Scientist: A phenylalanine sits amid a long hydrophobic face of this target, a VanZ-like domain-containing protein from Candidatus Roizmanbacteria, and both helices of our minibinder reach it.

The target is: MRKIMQIVYYWFPPLMWMGIIYFMSSQKSVSVTSDPVAEFVTFKTLHMIEYAFLFFLFYRAFHSLKNMQEYFFALYSFAIAISYSVTDELHQLLIPTRQGRIRDILFDMGGILIMYGIIRKVRLLRKLL

The starting binder is: DEEEPNKPAKIVADILIARFKAQKEVQKAKNPGDKEADEDVEILEKLVMLAIEIMEKDAEEEE

Computed backbone of the complex, before any changes:
Amino acid sequence: MRKIMQIVYYWFPPLMWMGIIYFMSSQKSVSVTSDPVAEFVTFKTLHMIEYAFLFFLFYRAFHSLKNMQEYFFALYSFAIAISYSVTDELHQLLIPTRQGRIRDILFDMGGILIMYGIIRKVRLLRKLL
Amino acid sequence: DEEEPNKPAKIVADILIARFKAQKEVQKAKNPGDKEADEDVEILEKLVMLAIEIMEKDAEEEE
Repeated sequence: MRKIMQIVYYWFPPLMWMGIIYFMSSQKSVSVTSDPVAEFVTFKTLHMIEYAFLFFLFYRAFHSLKNMQEYFFALYSFAIAISYSVTDELHQLLIPTRQGRIRDILFDMGGILIMYGIIRKVRLLRKLL
Repeated sequence: DEEEPNKPAKIVADILIARFKAQKEVQKAKNPGDKEADEDVEILEKLVMLAIEIMEKDAEEEE
């Protein structure tokens, strides 16, 4: 019983978030503003946040296993989040109104690494306390 | 002692780099003159290695 609740509590959120990313990525071009620069900045920032949050959710899920060193939690969360970013860009190449680019993975990776830094800072602060 | 230090890190790096290269080939097939794809993969490969190095360094400090 506890194992099932732990699996759902920790592992459903990242899987759900992956589905949300896929759904949003599957939409045809969605215009949020008429200004092309503002739209570019908005969508790149949104992508960075999406993958930063995905990294956090996987990090949280892996951290719940407790039989692994923190290094492996970070490493595996990074690997899965980046792999999903690549898959998302491949998926966008199949959509006529979207254009998947390798460069967009750079933005997603930036967001992931920022999130890693935040988590690291929180952990270091907790050790000082 | 058959396990290399950082064997999981090597596997992760190899997988991600292979996926970057596969993405590059698909992108170049759709846009044959795309020289930026090669540069972007090089940057991504270096960033993956840097990220892993940072995570390894952080793990050493927690000991």

How do they fit together?

Colleague: All the structures and outcomes we discuss are computed, not measured. That phenylalanine is the target's F78, met by binder residues L16, V48, A51 and M55. The face runs from the target's Y71 to its I102, with R120 and R103 offering charge at opposite ends. The binder has 63 residues, so every higher number belongs to the target. Replacements are always in the binder, and each step is made on, and compared with, the best design so far.

Scientist: What happens with Q27L/E36L?

Colleague: Predicted affinity holds about level, so the starting design stays. Leucine at 27, in the first helix, gives up a hydrogen bond to the backbone of I102 but adds contact with L93 and R101. Leucine at 36, in the second helix, loses the salt bridge to R103. The new packing may offset the lost polar bonds.

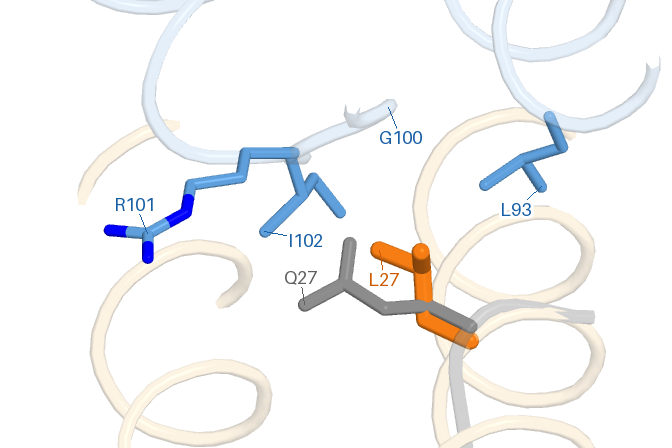
Q27L is shown near L93, R101 and I102, with the old side chain gray, the new one orange and target residues blue. Throughout, dashed lines are the polar contacts of just the one model drawn; some don't hold up in repeat predictions, and the text doesn't count them.

Scientist: And A9F/E36D/L47H?

Colleague: The prediction is much the same, and nothing carries forward. Phenylalanine lies against Y71 and L75, which alanine hardly reaches. Aspartate preserves the bridge to R103, and histidine at 47 trades M109 for L106. Nearby contacts shift too, including L16 leaving S83.

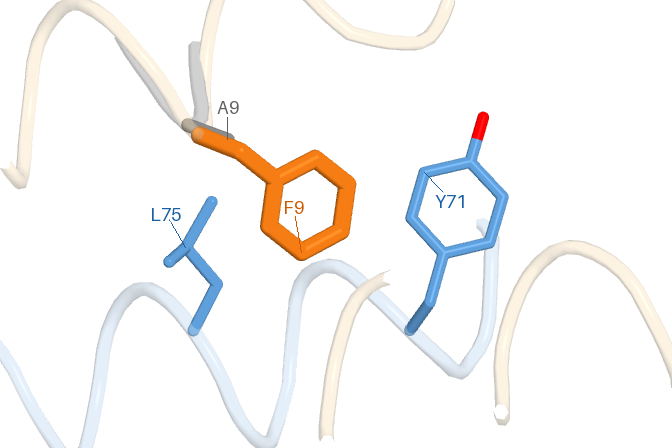
A9F is shown beside the target's Y71 and L75.

Scientist: What about Q23L/L47F?

Colleague: Predicted affinity increases, making this the best design so far. Leucine at 23 retains glutamine's contacts with E89, L90 and I102 and adds V86. Across on the second helix, phenylalanine at 47 covers L106 as well as M109. These surroundings are mostly nonpolar, so fuller hydrophobic coverage is a plausible cause, though the credit can't be divided between the replacements.

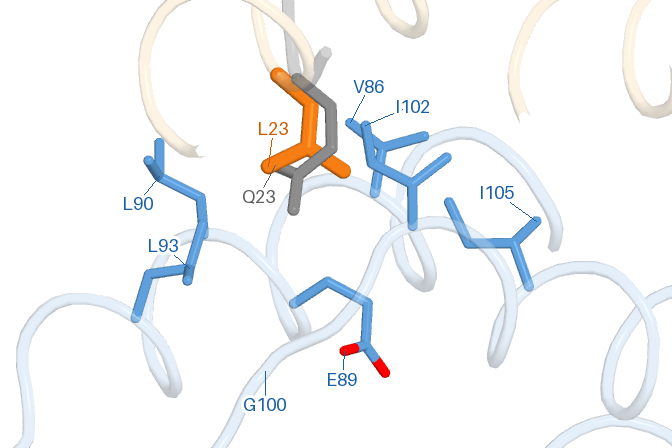
Q23L is shown among the target's V86, E89, L90 and I102.

Scientist: With those in place, what does R19E/L44S/E62D do?

Colleague: It comes out roughly even in the prediction and isn't kept. Arginine at 19 hydrogen-bonds to T87 and the backbone of S83, while glutamate bonds only to S83. Serine at 44 largely abandons I102, I105 and L106, but F20 and F47 pick up contacts nearby, perhaps compensating. Aspartate at 62 still pairs with R120.

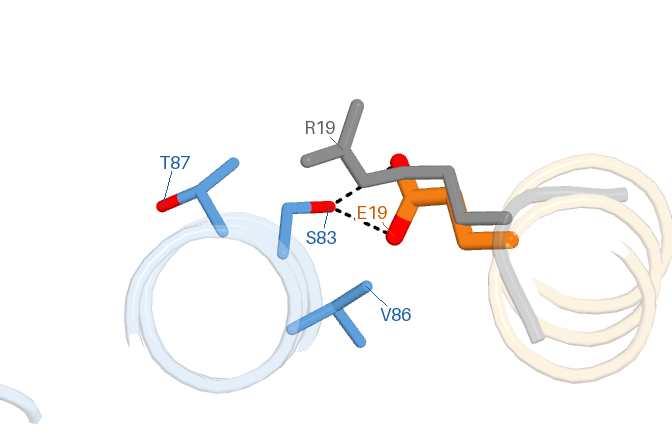
R19E is shown with the target's S83, V86 and T87.

Scientist: How does R19E/D58N fare?

Colleague: No real change is expected, so the best design so far stands. Glutamate again bonds to S83. Asparagine at 58, late in the second helix, has no charge for a salt bridge with R120, but hydrogen-bonds to it and to Y116. Meanwhile E62 gains a bridge to R123, which may cushion the loss.

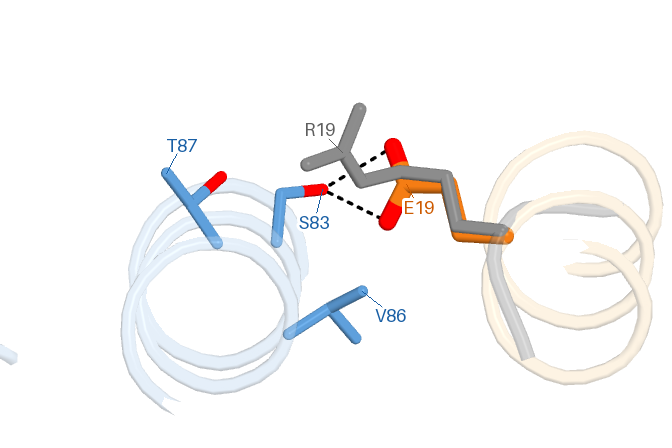
R19E is shown beside S83, V86 and T87 of the target.

Scientist: Suppose we make V41F/M55F/E56K.

Colleague: That is comparable by the score, and we leave it. Phenylalanine at 41 meets I102, just as valine does. At 55, the ring keeps methionine's neighbours Y71, A74, F78 and Y116 and adds L75 and L113, so this hollow seems to have room for it. Lysine at 56 still touches Y71 but loses the hydrogen bond.

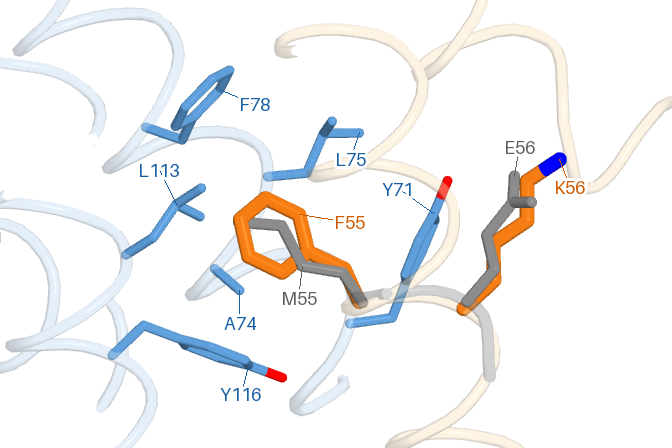
M55F and E56K are shown with Y71, A74, L75, F78, L113 and Y116.

Scientist: What comes of R19N/L44W?

Colleague: The pair is expected to hurt, so it is dropped. Asparagine bonds to S83 but loses T87, much as glutamate does. Tryptophan at 44 adds M109 to leucine's contacts, while V41 leaves I102 and E36 loses a salt bridge to R101. The large ring may displace its neighbours, although neither replacement appears alone.

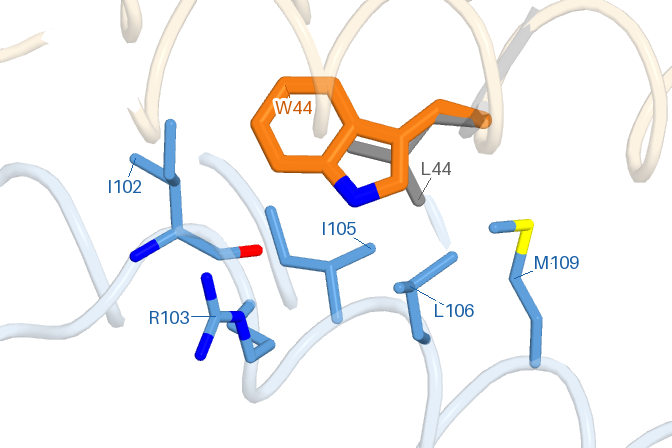
L44W is shown against the target's I102, I105, L106 and M109.

Scientist: And P8W/L16H/E36R?

Colleague: This variant comes out behind in the prediction. Tryptophan at 8 meets F72, as proline does. Histidine at 16, midway along the first helix, hydrogen-bonds to the backbone of A79 and S83 but loses F78. Arginine at 36 puts positive charge beside R103, and the salt bridges there disappear, including that of D40. Either poorer packing or repulsion could be responsible.

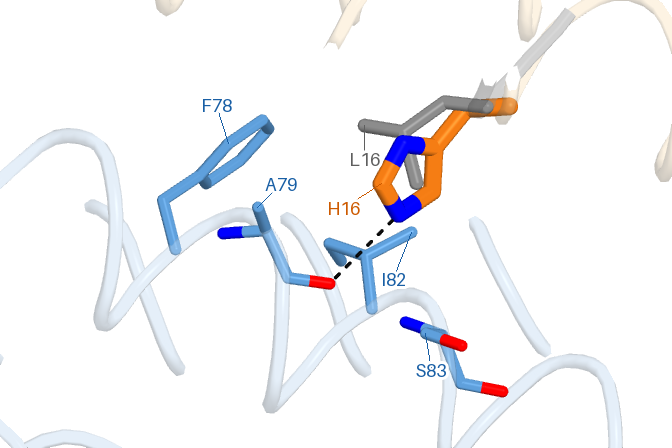
L16H is shown near the target's F78, A79, I82 and S83.

Scientist: What does R19E/E56T give?

Colleague: Essentially a tie in predicted affinity, so neither is retained. Glutamate makes its usual bond to S83. The shorter threonine at 56 still hydrogen-bonds to Y71, though it no longer rests against it. A small polar side chain appears adequate there.

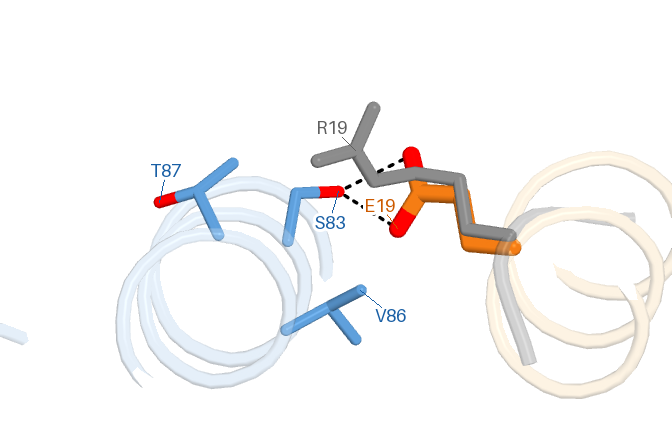
R19E is shown alongside the target's S83, V86 and T87.

Scientist: How about Q27M/A59P?

Colleague: Predicted affinity decreases. Methionine at 27 touches L93 and I102 but can't reproduce glutamine's backbone hydrogen bond. Proline at 59 contacts R120 where alanine meets Y71, and E62 loses its bridge to R120. Since leucine at 27 gives up the same bond in a level result, I suspect the proline, which lacks the backbone NH a helix uses and may distort this end.

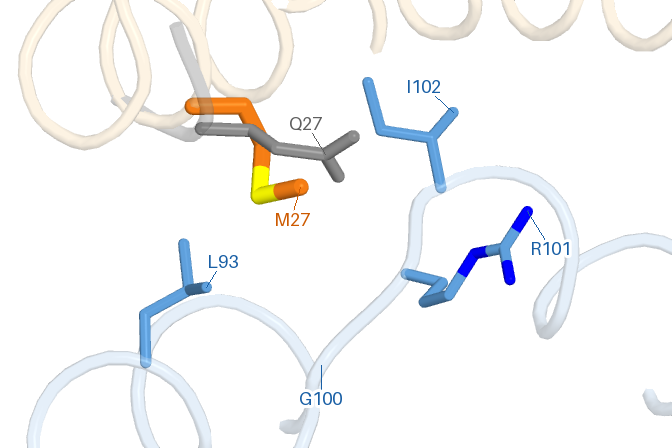
Q27M is shown with the target's L93, R101 and I102.

Scientist: What is the outlook for F20Y/M55R?

Colleague: It is far inferior by the score. The predicted placement is too uncertain to assign new contacts. In the best design so far, F20 lies against I82, V86 and I105, and M55 sits among aromatic rings including F78. Putting a hydroxyl into one nonpolar patch and a charge into the other would plausibly be costly, as both groups would have to shed water. We can't tell which matters more.

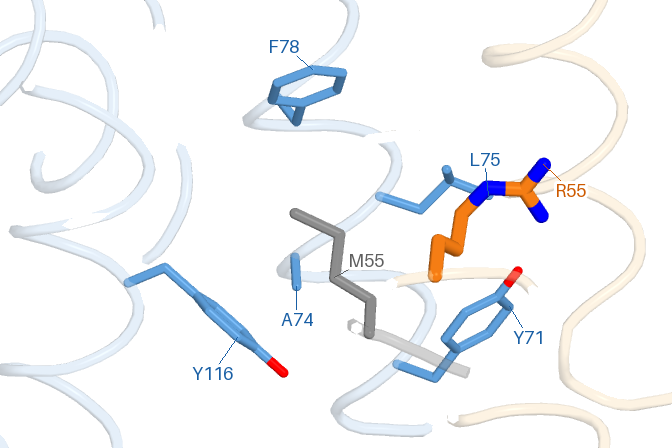
M55R is shown with Y71, A74, L75, F78 and Y116, with the variant overlaid on the earlier design's pose.

Scientist: And L16H/Q27L?

Colleague: Predicted affinity decreases sharply. Histidine again exchanges F78 for backbone hydrogen bonds, and leucine at 27 touches L93 and I102 without glutamine's bond. Along the same helix, F20 loses I105, and L23 loses V86 and E89. Q27L is tolerated with E36L on the starting design, whereas both L16H variants fall behind. That points to position 16, where polar bonds seem a poor substitute for hydrophobic fit.

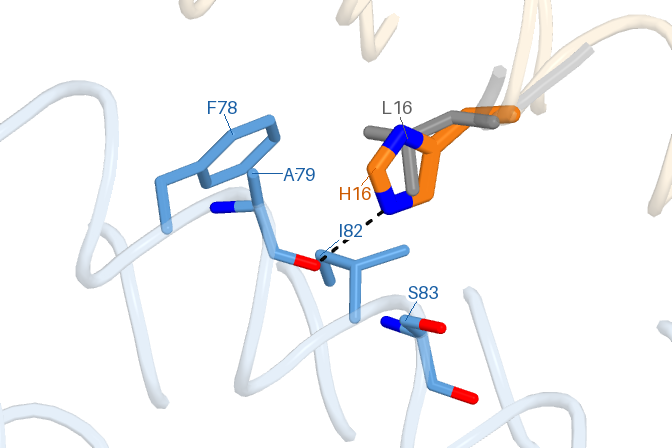
L16H is shown beside F78, A79, I82 and S83 of the target.

Scientist: What happens with P8A/A9K/F47A?

Colleague: It is expected neither to help nor to hurt appreciably, and isn't kept. Alanine at 8 still meets F72, and lysine at 9 only grazes Y71 and L75, as alanine does. Alanine at 47 keeps M109 but loses L106. The ring at 47 thus looks dispensable here, hinting that L23 may matter more in the earlier gain.

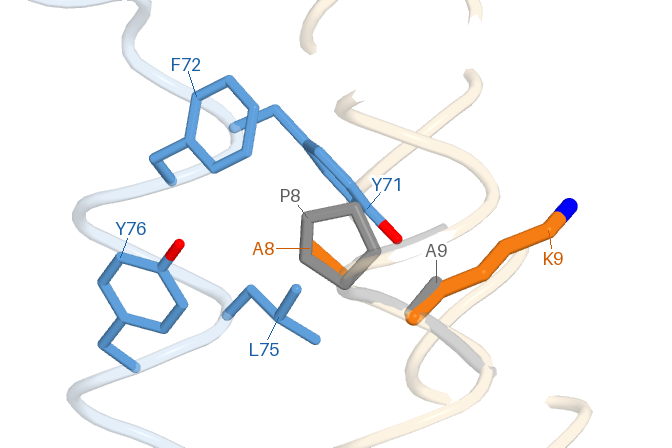
P8A and A9K are shown near the target's Y71, F72, L75 and Y76.

Scientist: How does V12R/D40Y/F47I compare?

Colleague: It is inferior by the score. Arginine at 12 trades valine's contact with L75 for Y76, bringing charge beside A79. Tyrosine at 40 stays against I102 and R103 but can't form the salt bridge, and E36 loses its bridge to R103 too. Isoleucine at 47 keeps only M109, as the tolerated alanine does, so positions 12 and 40 are likelier causes.

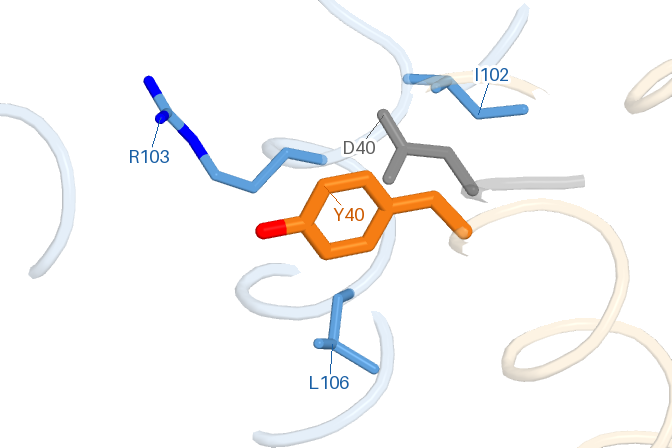
D40Y is shown with the target's I102, R103 and L106.

Scientist: And R19M/E36R/E56Q?

Colleague: The prediction hardly moves, so nothing is adopted. Methionine at 19 touches S83 and V86 without hydrogen bonds, and glutamine at 56 preserves the bond to Y71. Arginine at 36 again faces the like charge of R103, but this time D40 keeps its bridge. Repulsion at 36 is apparently tolerable, which adds to the suspicion of L16H in the earlier variant containing both.

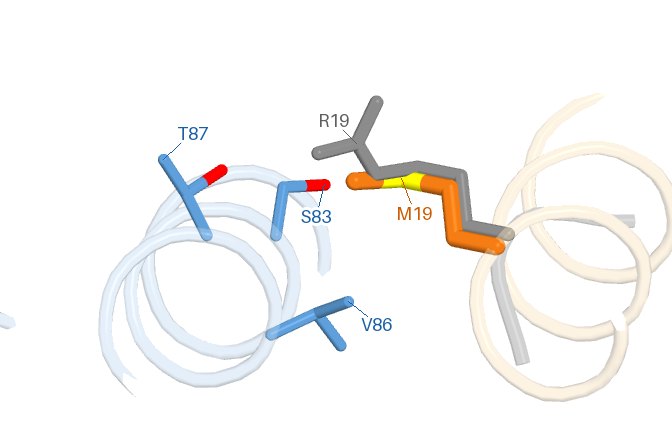
R19M is shown beside the target's S83, V86 and T87.

Scientist: What about L16D/A51L?

Colleague: Together they are expected to hurt. Aspartate at 16, short and charged, makes only faint contact with F78, A79, I82 and S83, and L23 loses V86. Leucine at 51 meets the same F78 and L113 as alanine. Its bulk could contribute, but the result fits the histidine variants in suggesting that position 16 prefers a hydrophobic side chain.

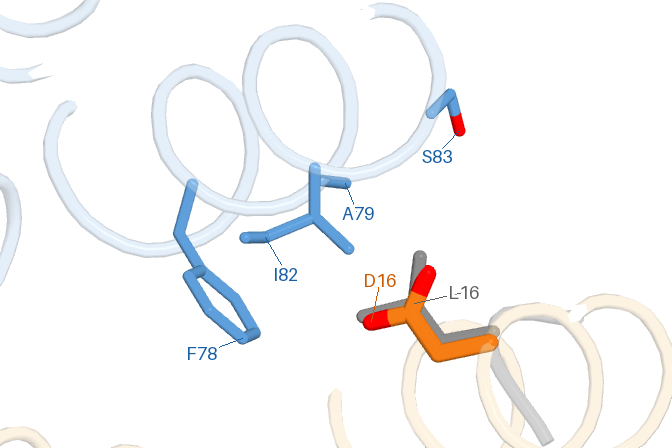
L16D is shown near the target's F78, A79, I82 and S83.

Scientist: What does R19E/D58N/E62D do?

Colleague: It comes out ahead in the prediction and becomes the best design so far. Glutamate at 19 bonds to S83, and asparagine at 58 bonds to Y116 while giving up the bridge to R120. Aspartate at 62, like glutamate, pairs with R120 near the like charge of E70. Elsewhere, L23 and Q27 gain L93, and M55 gains L75. R19E/D58N alone is level, so E62D seems to tip the balance in this combination, though it brings no gain with R19E/L44S. Its own contacts don't explain why.

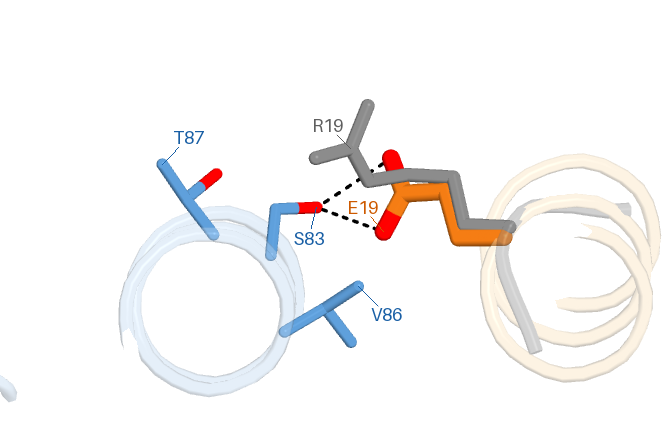
R19E is shown with S83, V86 and T87 on the target.

Scientist: Which design is best overall?

Colleague: That one, carrying R19E/Q23L/L47F/D58N/E62D. Its predicted affinity exceeds the starting design's, and its interface is modelled with confidence.

Its sequence is: DEEEPNKPAKIVADILIAEFKALKEVQKAKNPGDKEADEDVEILEKFVMLAIEIMEKNAEEDE

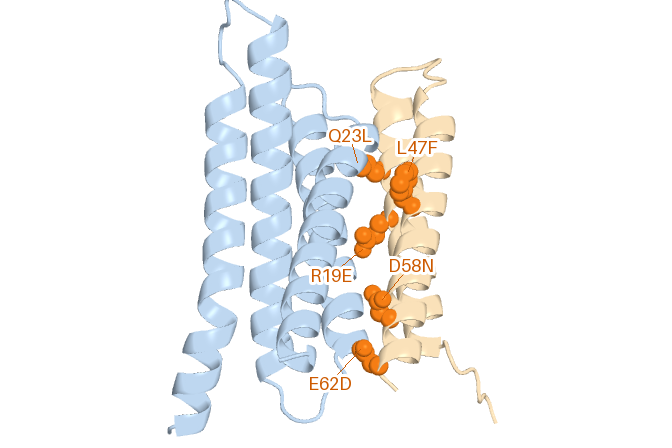
The whole final complex is shown with the target pale blue, the binder pale orange and the side chains that differ from the start as orange spheres.

Scientist: So what does this target want from a binder?

Colleague: The predictions favor a continuous hydrophobic surface with polar ends, though the grouped replacements make each position's role an inference. The binder's V12, L16, F20 and L23 cover the target from L75 through F78 to L90. On the second helix, L44 and F47 lie along L106, and methionine or phenylalanine suits position 55 beside F78 and Y116.

At the ends, the predictions favor an acid at 40 for R103, and asparagine at 58 with aspartate at 62 for Y116 and R120. Positions 9, 19, 36, 47 and 56 accept varied side chains. They argue against polar or charged residues at 16, and less directly against arginine at 12 or 55, tyrosine at 20 or 40, tryptophan at 44 and proline at 59.